# Binder variants against probable endonuclease LCL3

The target is probable endonuclease LCL3 from leotiomyceta.

Target sequence: MRWPWSTNSERDSDDKKGSVPWTESLNATDWQHYTDPRTVVPTILLTSTILASVSVYRSYLRRIPAASYIRPKFFRKRSLFGRVTSVGDADNFHLFHTPGGRLTGWGWLPGRKQIPEKKALKNNTIHIRLAGIDAPEGAHFGKPAQPYSEEALLWLRNYILNRRVRAYIYKRDQYERVVATVWVRRFLFRKDVGKEMLKAGFATIYEAKYGAEFGSFENAYRKTEEVAKKKKLGMWAGKLKDYESPRDYKTRTAAINEQK

Starting minibinder sequence: EEKYLTDEAEQYYKEDVEEFFEYLEENKDSGKSEEEIAEEYAEMYDYNPLISQAFELMQKYPDASVDEIVDKLFSKFEKYRA

Structure prediction before any mutation:
């Protein structure tokens, strides 16, 4: 749209009248054109499309920096897609949320790296806890590691580190972790990470006083654990009478520390 | 024995160890001990027991390369190597 008060009067002479003040040019505008259905309908459609697109973006495509930023209404309703950036324990990991995946530019648009610099990851990952399973405890705070804790950690790192996963979120626990069922694509198949840990013998069923969260997979998880026990896989390779669950280990070591 | 450890998994672990040792080097002049710097790293990042073991091996073998330390750590998991 050309300004009605053009500063170059030699070029701005009108065919119809000599110089016309800019205010009269505005008054000469055909305002009826802006109410014509041929103009109004496309304008309304474009505006509605833009507003709908902004609404979808704000609701579904905004990145969630950390577990504390997850709106309570998302639990049991949404999954989070992203990349595993670190695995420090055998039953939890950190996820960099990349909503929409490659379709929304993650991995190829400027400013949308799927593997950001480590300093950019600080306070920008979601701490995920695998639903329904418990893993051998690693060494910490003067407590010795459980047998197979290192093997379980390496198994999980090999399985998911730097891979894209989808986490269906159930709740946030008292440690600001998101309890979720997690799937990773391995070759041509989506694999339930928690189930695969049970299958390999590097996890056990999580037992909680008021019921553990399994989503809809409790029966499948229990069957998978029983098969791993029968095959003596992973941590089941020893005598079952010598086995100590992660829960029992925590209880025993907490009692010992109190006596010190 | 399930054979789940790949060369890719070992490479990612090596990269984590390299990043940890780079952090130690970047902060060596801070006036903090190596143990204090390692604890700071653990609080800031997703620390794991294998990094702790790499730190212990670095202290035992100060002339060892990162590759030698990683090879030593992974030798006990050779039965799981794909």
């Amino acid at each position: 749209m050309r300004w009605p008060w053009s500063t170059n009067s030699e070029r701005d002479s009108d065919d119809k009248k000599g110089s016309v003040p800019w205010t009269e040019s505005l008054n000469a505008t055909d305002w009826q054109h802006y109410t014509d259905p041929r103009t109004v309908v496309p304008t309304i459609l474009l505006t509605s499309t833009i507003l709908a697109s902004v609404s979808v973006y704000r609701s579904y495509l905004r990145r969630i920096p950390a577990a504390s930023y997850i709106r309570p209404k998302f639990f049991r309703k949404r999954s989070l897609f992203g990349r595993v950036t670190s695995v420090g324990d055998a039953d939890n990991f950190h996820l960099f949320h990349t909503p929409g995946g490659r379709l929304t530019g993650w991995g190829w648009l400027p400013g949308r790296k799927q593997i950001p610099e480590k300093k950019a990851l600080k306070n920008n990952t979601i701490h995920i806890r695998l639903a329904g399973i418990d893993a051998p405890e690693g060494a910490h705070f003067g407590k010795p590691a459980q047998p197979y804790s290192e093997e379980a950690l390496l198994w999980l790192r090999n399985y998911i580190l730097n891979r894209r996963v989808r986490a269906y979120i159930y709740k946030r626990d008292q440690y600001e972790r998101v309890v979720a069922t997690v799937w990773v694509r391995r070759f041509l198949f989506r694999k339930d990470v928690g189930k695969e840990m049970l299958k390999a013998g590097f996890a056990t069923i999580y037992e909680a006083k008021y019921g553990a969260e399994f989503g809809s997979f409790e029966n499948a998880y229990r069957k998978t654990e029983e098969v791993a026990k029968k095959k003596k896989l992973g941590m089941w390779a020893g005598k079952l009478k010598d086995y100590e669950s992660p829960r029992d280990y925590k209880t025993r070591t907490a009692a010992i520390n109190e006596q010190k | 024995e399930e054979k789940y450890l790949t060369d890719e998994a070992e490479q990612y672990y090596k990269e984590d160890v390299e990043e940890f040792f780079e952090y130690l080097e970047e902060n060596k002049d801070s006036g903090k001990s190596e143990e204090e710097i390692a604890e700071e790293y653990a609080e800031m990042y997703d620390y794991n027991p294998l990094i702790s073991q790499a730190f212990e091996l670095m202290q035992k073998y100060p002339d060892a390369s990162v590759d030698e330390i990683v090879d030593k750590l992974f030798s006990k998991f050779e039965k799981y190597r794909a």

All structures and binding outcomes here are computed predictions, and none comes from an experiment.

1. The first candidate carries p.Leu5Phe, in the binder's N-terminal loop, where leucine rests against target Leu154. It ranks worse than the starting design, which remains the running best. Phenylalanine still meets Leu154, but binder Leu50 loses its contact there, suggesting that the ring crowds a shared hydrophobic patch.

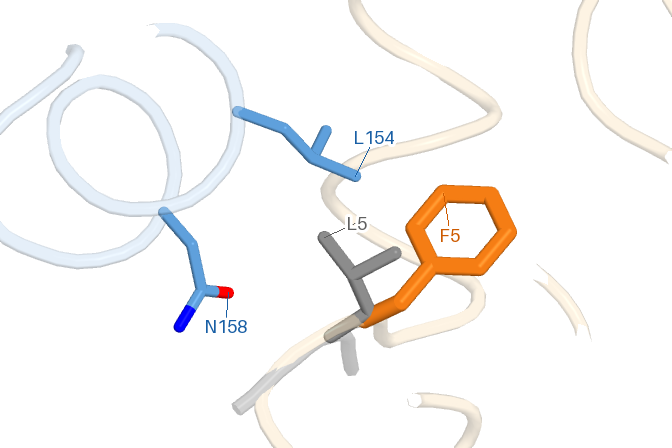
The mutation p.Leu5Phe beside target Leu154 and Asn158, with the old side chain gray, the new one orange and target residues blue. These views use one predicted model apiece and draw its polar contacts as dashes; some don't hold up in repeat predictions, and the text doesn't count them.

2. The mutation p.Pro49Ala replaces a helix 3 proline that touches target Leu153. The candidate is predicted to bind far more tightly and becomes the running best. Ala49 lies against target Gly138 and forms a backbone-to-backbone hydrogen bond with target Ala139. Binder Glu39 and Met44 gain contacts with target Phe141 and Lys122, respectively, while binder Asp46 leaves target Ser86 and His94 and approaches the like-charged Asp89. Removing the proline ring frees a backbone NH, which probably helps the helix settle against the target loop.

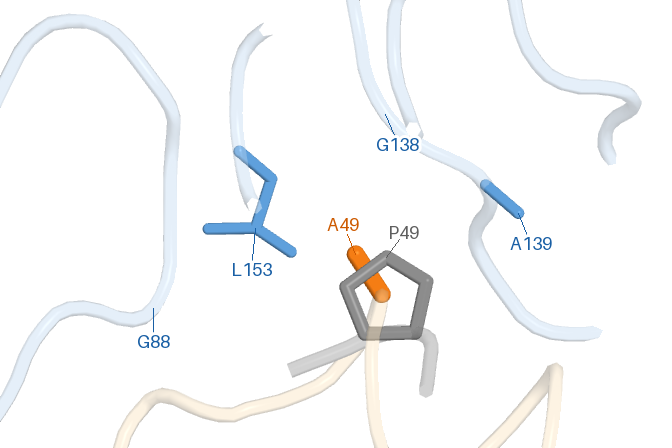
The mutation p.Pro49Ala with target Gly88, Gly138, Ala139 and Leu153.

3. In helix 1, p.Glu19Phe replaces a glutamate that forms a salt bridge with target Lys118. This candidate is inferior by the score and is dropped. The ring lies against Lys118, and binder Glu26 gains a salt bridge to target Lys119, but these contacts apparently cannot make up for the original charge pair.

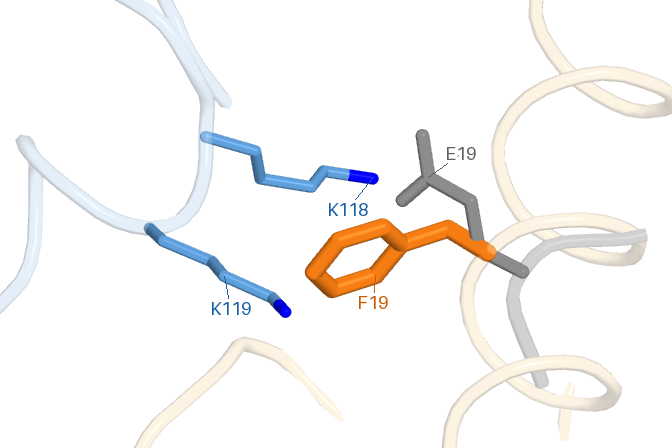
The mutation p.Glu19Phe with target Lys118 and Lys119.

4. The pair p.Asp16Ser + p.Phe77Pro alters helices 1 and 4. Asp16 forms salt bridges with target Lys118 and Arg157, and Phe77 covers target Glu150, Glu151 and Leu154. The candidate ranks far worse, and neither mutation is kept. It cannot be placed reliably on the target, so its contacts are unknown. Lost charge pairing, lost aromatic contact and a helix distorted by proline are all plausible causes that this candidate cannot separate.

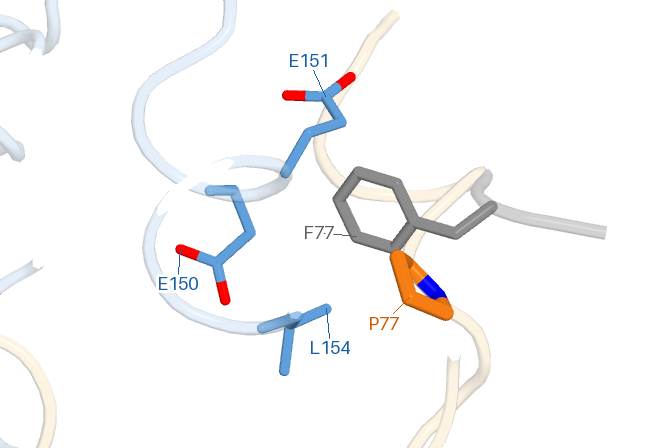
The mutation p.Phe77Pro with target Glu150, Glu151 and Leu154.

5. Two tyrosines change in p.Tyr4Phe + p.Tyr47Leu. Loop residue Tyr4 sits against target Leu154, Trp155 and Phe202 and hydrogen bonds to the backbone of Glu151, while Tyr47, in helix 3, touches target Ser86 and Gly88. The candidate ranks better, and both mutations enter the running best. Phe4 gives up the bond to Glu151 but keeps the ring contacts and a backbone hydrogen bond to target Asn158. Leu47 only grazes the target. Elsewhere, binder Glu2 gains a hydrogen bond to target Trp155, and binder Asp46 and Phe74 meet target His94 and Leu154, respectively. A plain ring may suit the nonpolar patch, but neither mutation can be credited alone.

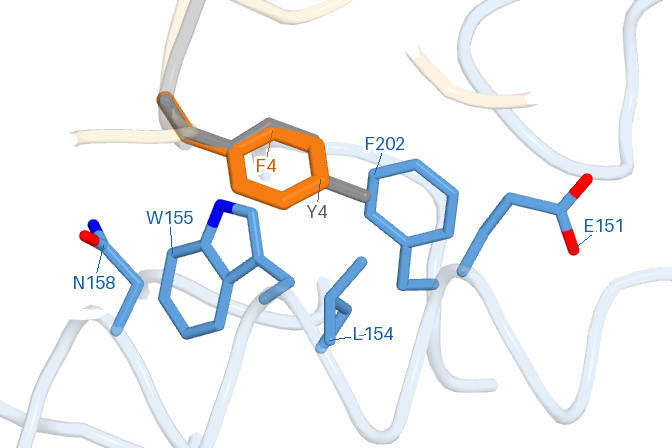
The mutation p.Tyr4Phe with target Glu151, Leu154, Trp155, Asn158 and Phe202.

6. In helix 2, p.Glu35His changes a glutamate that just brushes target Phe141. The candidate ranks about the same and is not kept. Histidine makes fuller contact with Phe141, and binder Gln53 gains a hydrogen bond to target Glu150, yet neither addition brings a clear predicted benefit.

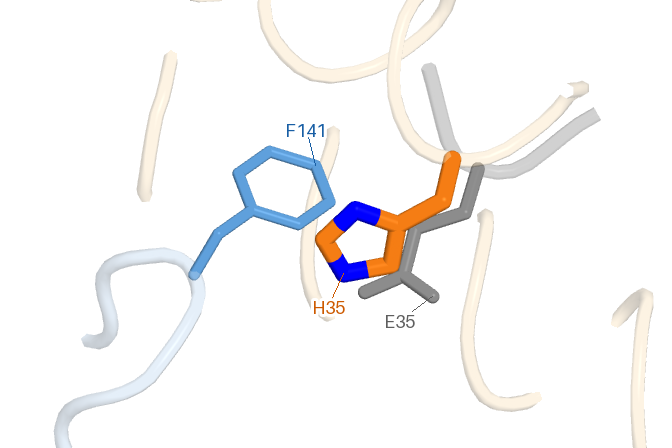
The mutation p.Glu35His with target Phe141.

7. Two loop positions change in p.Phe4Met + p.Asp46Tyr. Phe4 occupies the target patch of Leu154, Trp155 and Phe202, and Asp46 hydrogen bonds to target His94, close to Asp89. The candidate is predicted to bind far more weakly, so the running best stands. The binder adopts a different pose, in which neither new residue holds a lasting contact. Losing the ring at position 4 or adding bulk at position 46 could each be responsible.

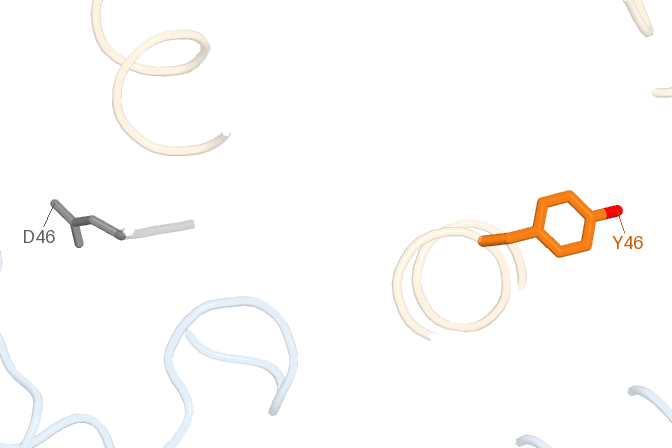
The mutation p.Asp46Tyr, with the old binder laid onto the new pose and no target residue near enough to draw.

8. On its own, p.Phe4His changes the same ring that lies against target Leu154, Trp155 and Phe202. The candidate is far inferior by the score and is discarded. No dependable binding pose emerges. Histidine is aromatic but smaller and more polar than phenylalanine or tyrosine, so this patch seems to need a large, mostly hydrophobic ring.

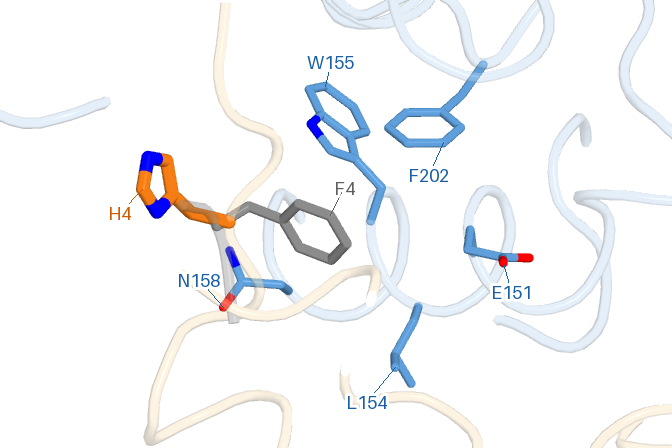
The mutation p.Phe4His laid onto the earlier design's pose, with target Glu151, Leu154, Trp155, Asn158 and Phe202.

9. The mutation p.Ser52Ile enlarges a helix 3 residue that touches target Phe141. Predicted binding is essentially unchanged, and serine stays. Isoleucine reaches target Ala139 and His140 as well as Phe141. Binder Glu35 gains contact with Phe141 while binder Phe55 loses it, so the added bulk may mostly redistribute contacts around this loop.

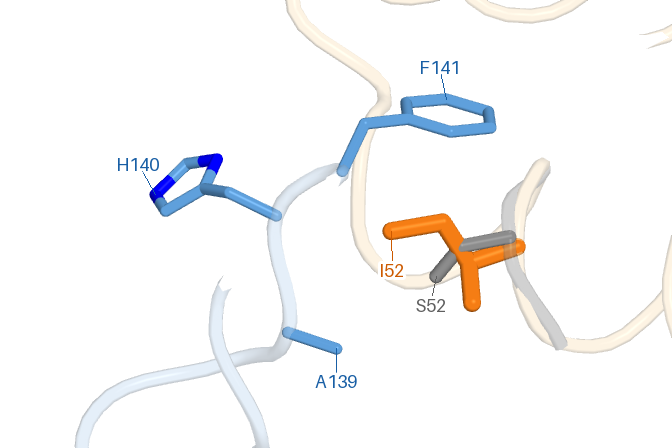
The mutation p.Ser52Ile with target Ala139, His140 and Phe141.

10. Near the binder's N-terminus, p.Glu2Lys reverses the charge of a loop residue that hydrogen bonds to target Trp155. The candidate ranks about level with the running best and is not adopted. Lysine finds no consistent partner, which suggests that the hydrogen bond at this chain end contributes little.

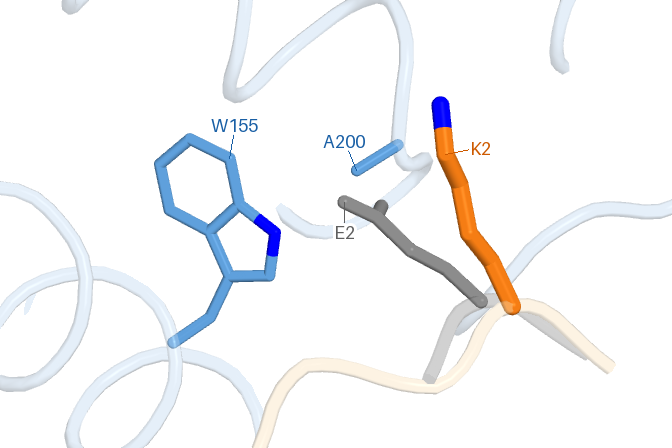
The mutation p.Glu2Lys with target Trp155 and Ala200.

11. Another charge reversal, p.Glu39Arg, falls in helix 2, where glutamate leans on target Phe141. The candidate is comparable by the score, and Glu39 is retained. Arginine touches the same ring, so the contact probably depends on the side chain's carbon atoms more than on its charge.

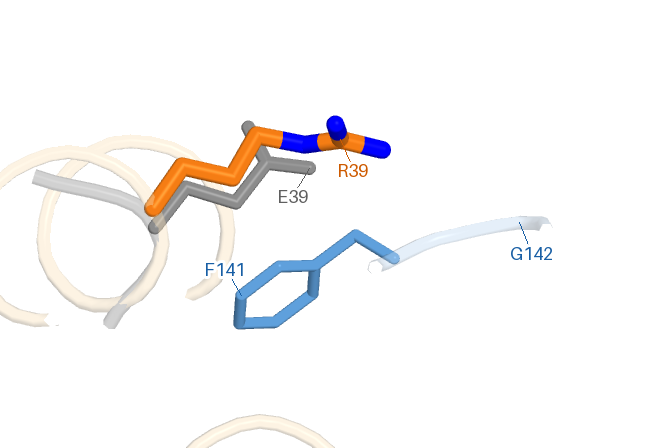
The mutation p.Glu39Arg with target Phe141 and Gly142.

12. The pair p.Glu39Tyr + p.Asn48His places rings in helices 2 and 3, where Glu39 meets target Phe141 and Asn48 meets target His140. The ranking hardly moves, and neither mutation is carried forward. Each new residue keeps its predecessor's partner, while binder Tyr80 loses contact with target Phe202. These positions appear to tolerate rings without a net gain.

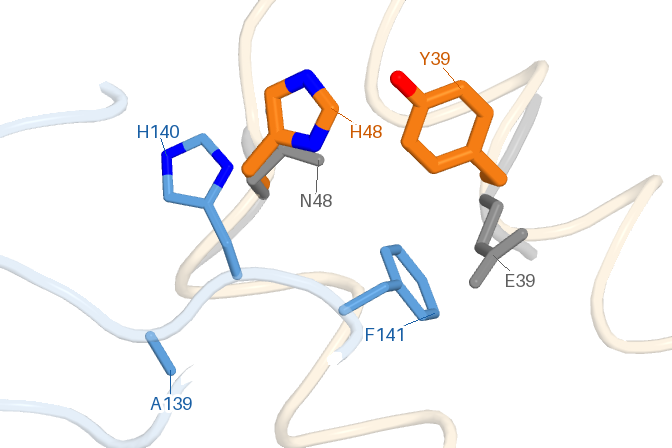
The mutations p.Glu39Tyr + p.Asn48His with target Ala139, His140 and Phe141.

13. In helix 2, p.Ala42Gly removes a methyl group that only skims target Phe141. The candidate is predicted to bind more weakly and is set aside. Glycine has no stable contact with the target. Hydrogen bonds from binder Glu2, Tyr41 and Ala49 to target Trp155, Lys118 and Ala139, respectively, disappear, although others form with target Asn158 and Asn162. Glycine favors helices less than alanine does, so the cost probably comes indirectly from a looser helix.

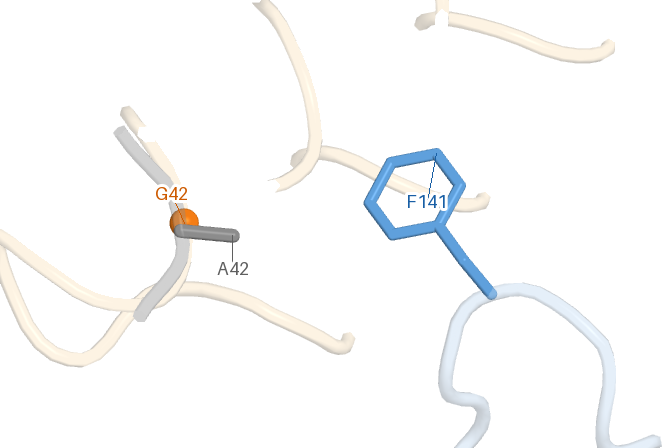
The mutation p.Ala42Gly with target Phe141.

14. In helix 4, p.Leu73Tyr replaces a leucine that makes no sustained contact with the target. The candidate is superior by the score and becomes the running best. Tyrosine reaches target Glu150 and Leu154, and binder Leu50 gains contact with target Arg157, while binder Asp46 fits less closely against target His94. The longer side chain likely spans a gap and covers more of the target helix.

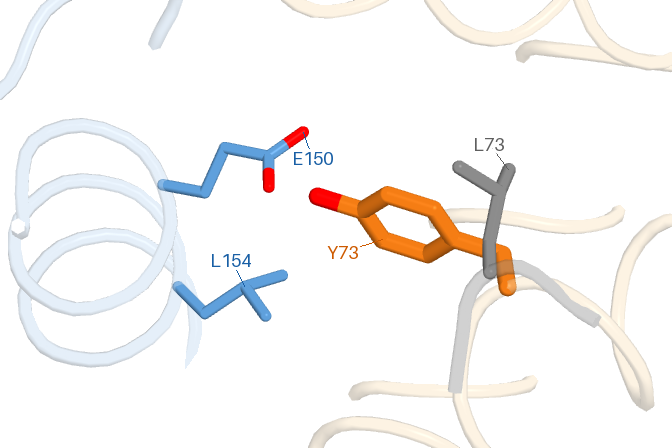
The mutation p.Leu73Tyr with target Glu150 and Leu154.

The best design overall is candidate 14, which carries p.Tyr4Phe + p.Tyr47Leu + p.Pro49Ala + p.Leu73Tyr. It ranks far better than the starting design, and its interface is predicted with confidence.

Final sequence: EEKFLTDEAEQYYKEDVEEFFEYLEENKDSGKSEEEIAEEYAEMYDLNALISQAFELMQKYPDASVDEIVDKYFSKFEKYRA

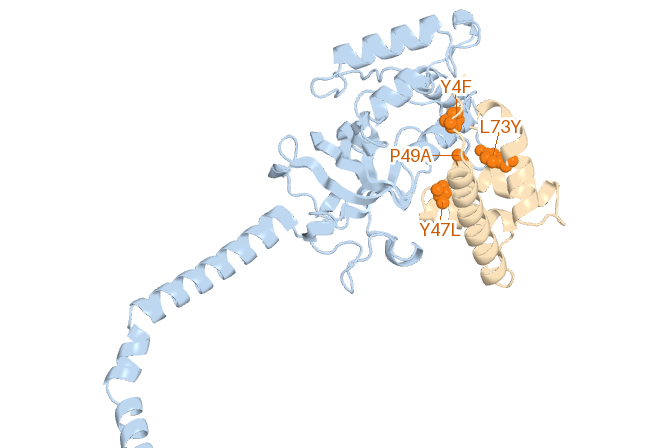
The whole final complex, with the target pale blue, the binder pale orange and side chains that differ from the start as orange spheres.

The predictions favor a binder that covers the target helix around Leu154 with hydrophobic and aromatic side chains. Binder position 4 calls for a large, mostly nonpolar ring against target Leu154, Trp155 and Phe202, and binder Leu5, Tyr73, Phe74 and Phe77 extend that surface. Complementary charges border it in the model: binder Asp16 pairs with target Lys118 and Arg157, binder Glu19 with Lys118, binder Glu8 with target Arg163, and binder Lys76 with target Glu150. Of these charges, only Glu19 is tested alone, and it is preferred to phenylalanine.

At the target loop from Gly138 to Phe141, the predictions strongly favor alanine over proline at binder position 49, where the two backbones can hydrogen bond. Nearby binder positions 35, 39, 48 and 52 accept the replacements tried without clear benefit, as does position 2 at the N-terminus. The changes to avoid are histidine at position 4, phenylalanine at 5 or 19, and glycine at 42, along with the pairs p.Asp16Ser + p.Phe77Pro and p.Phe4Met + p.Asp46Tyr, whose individual effects remain unresolved.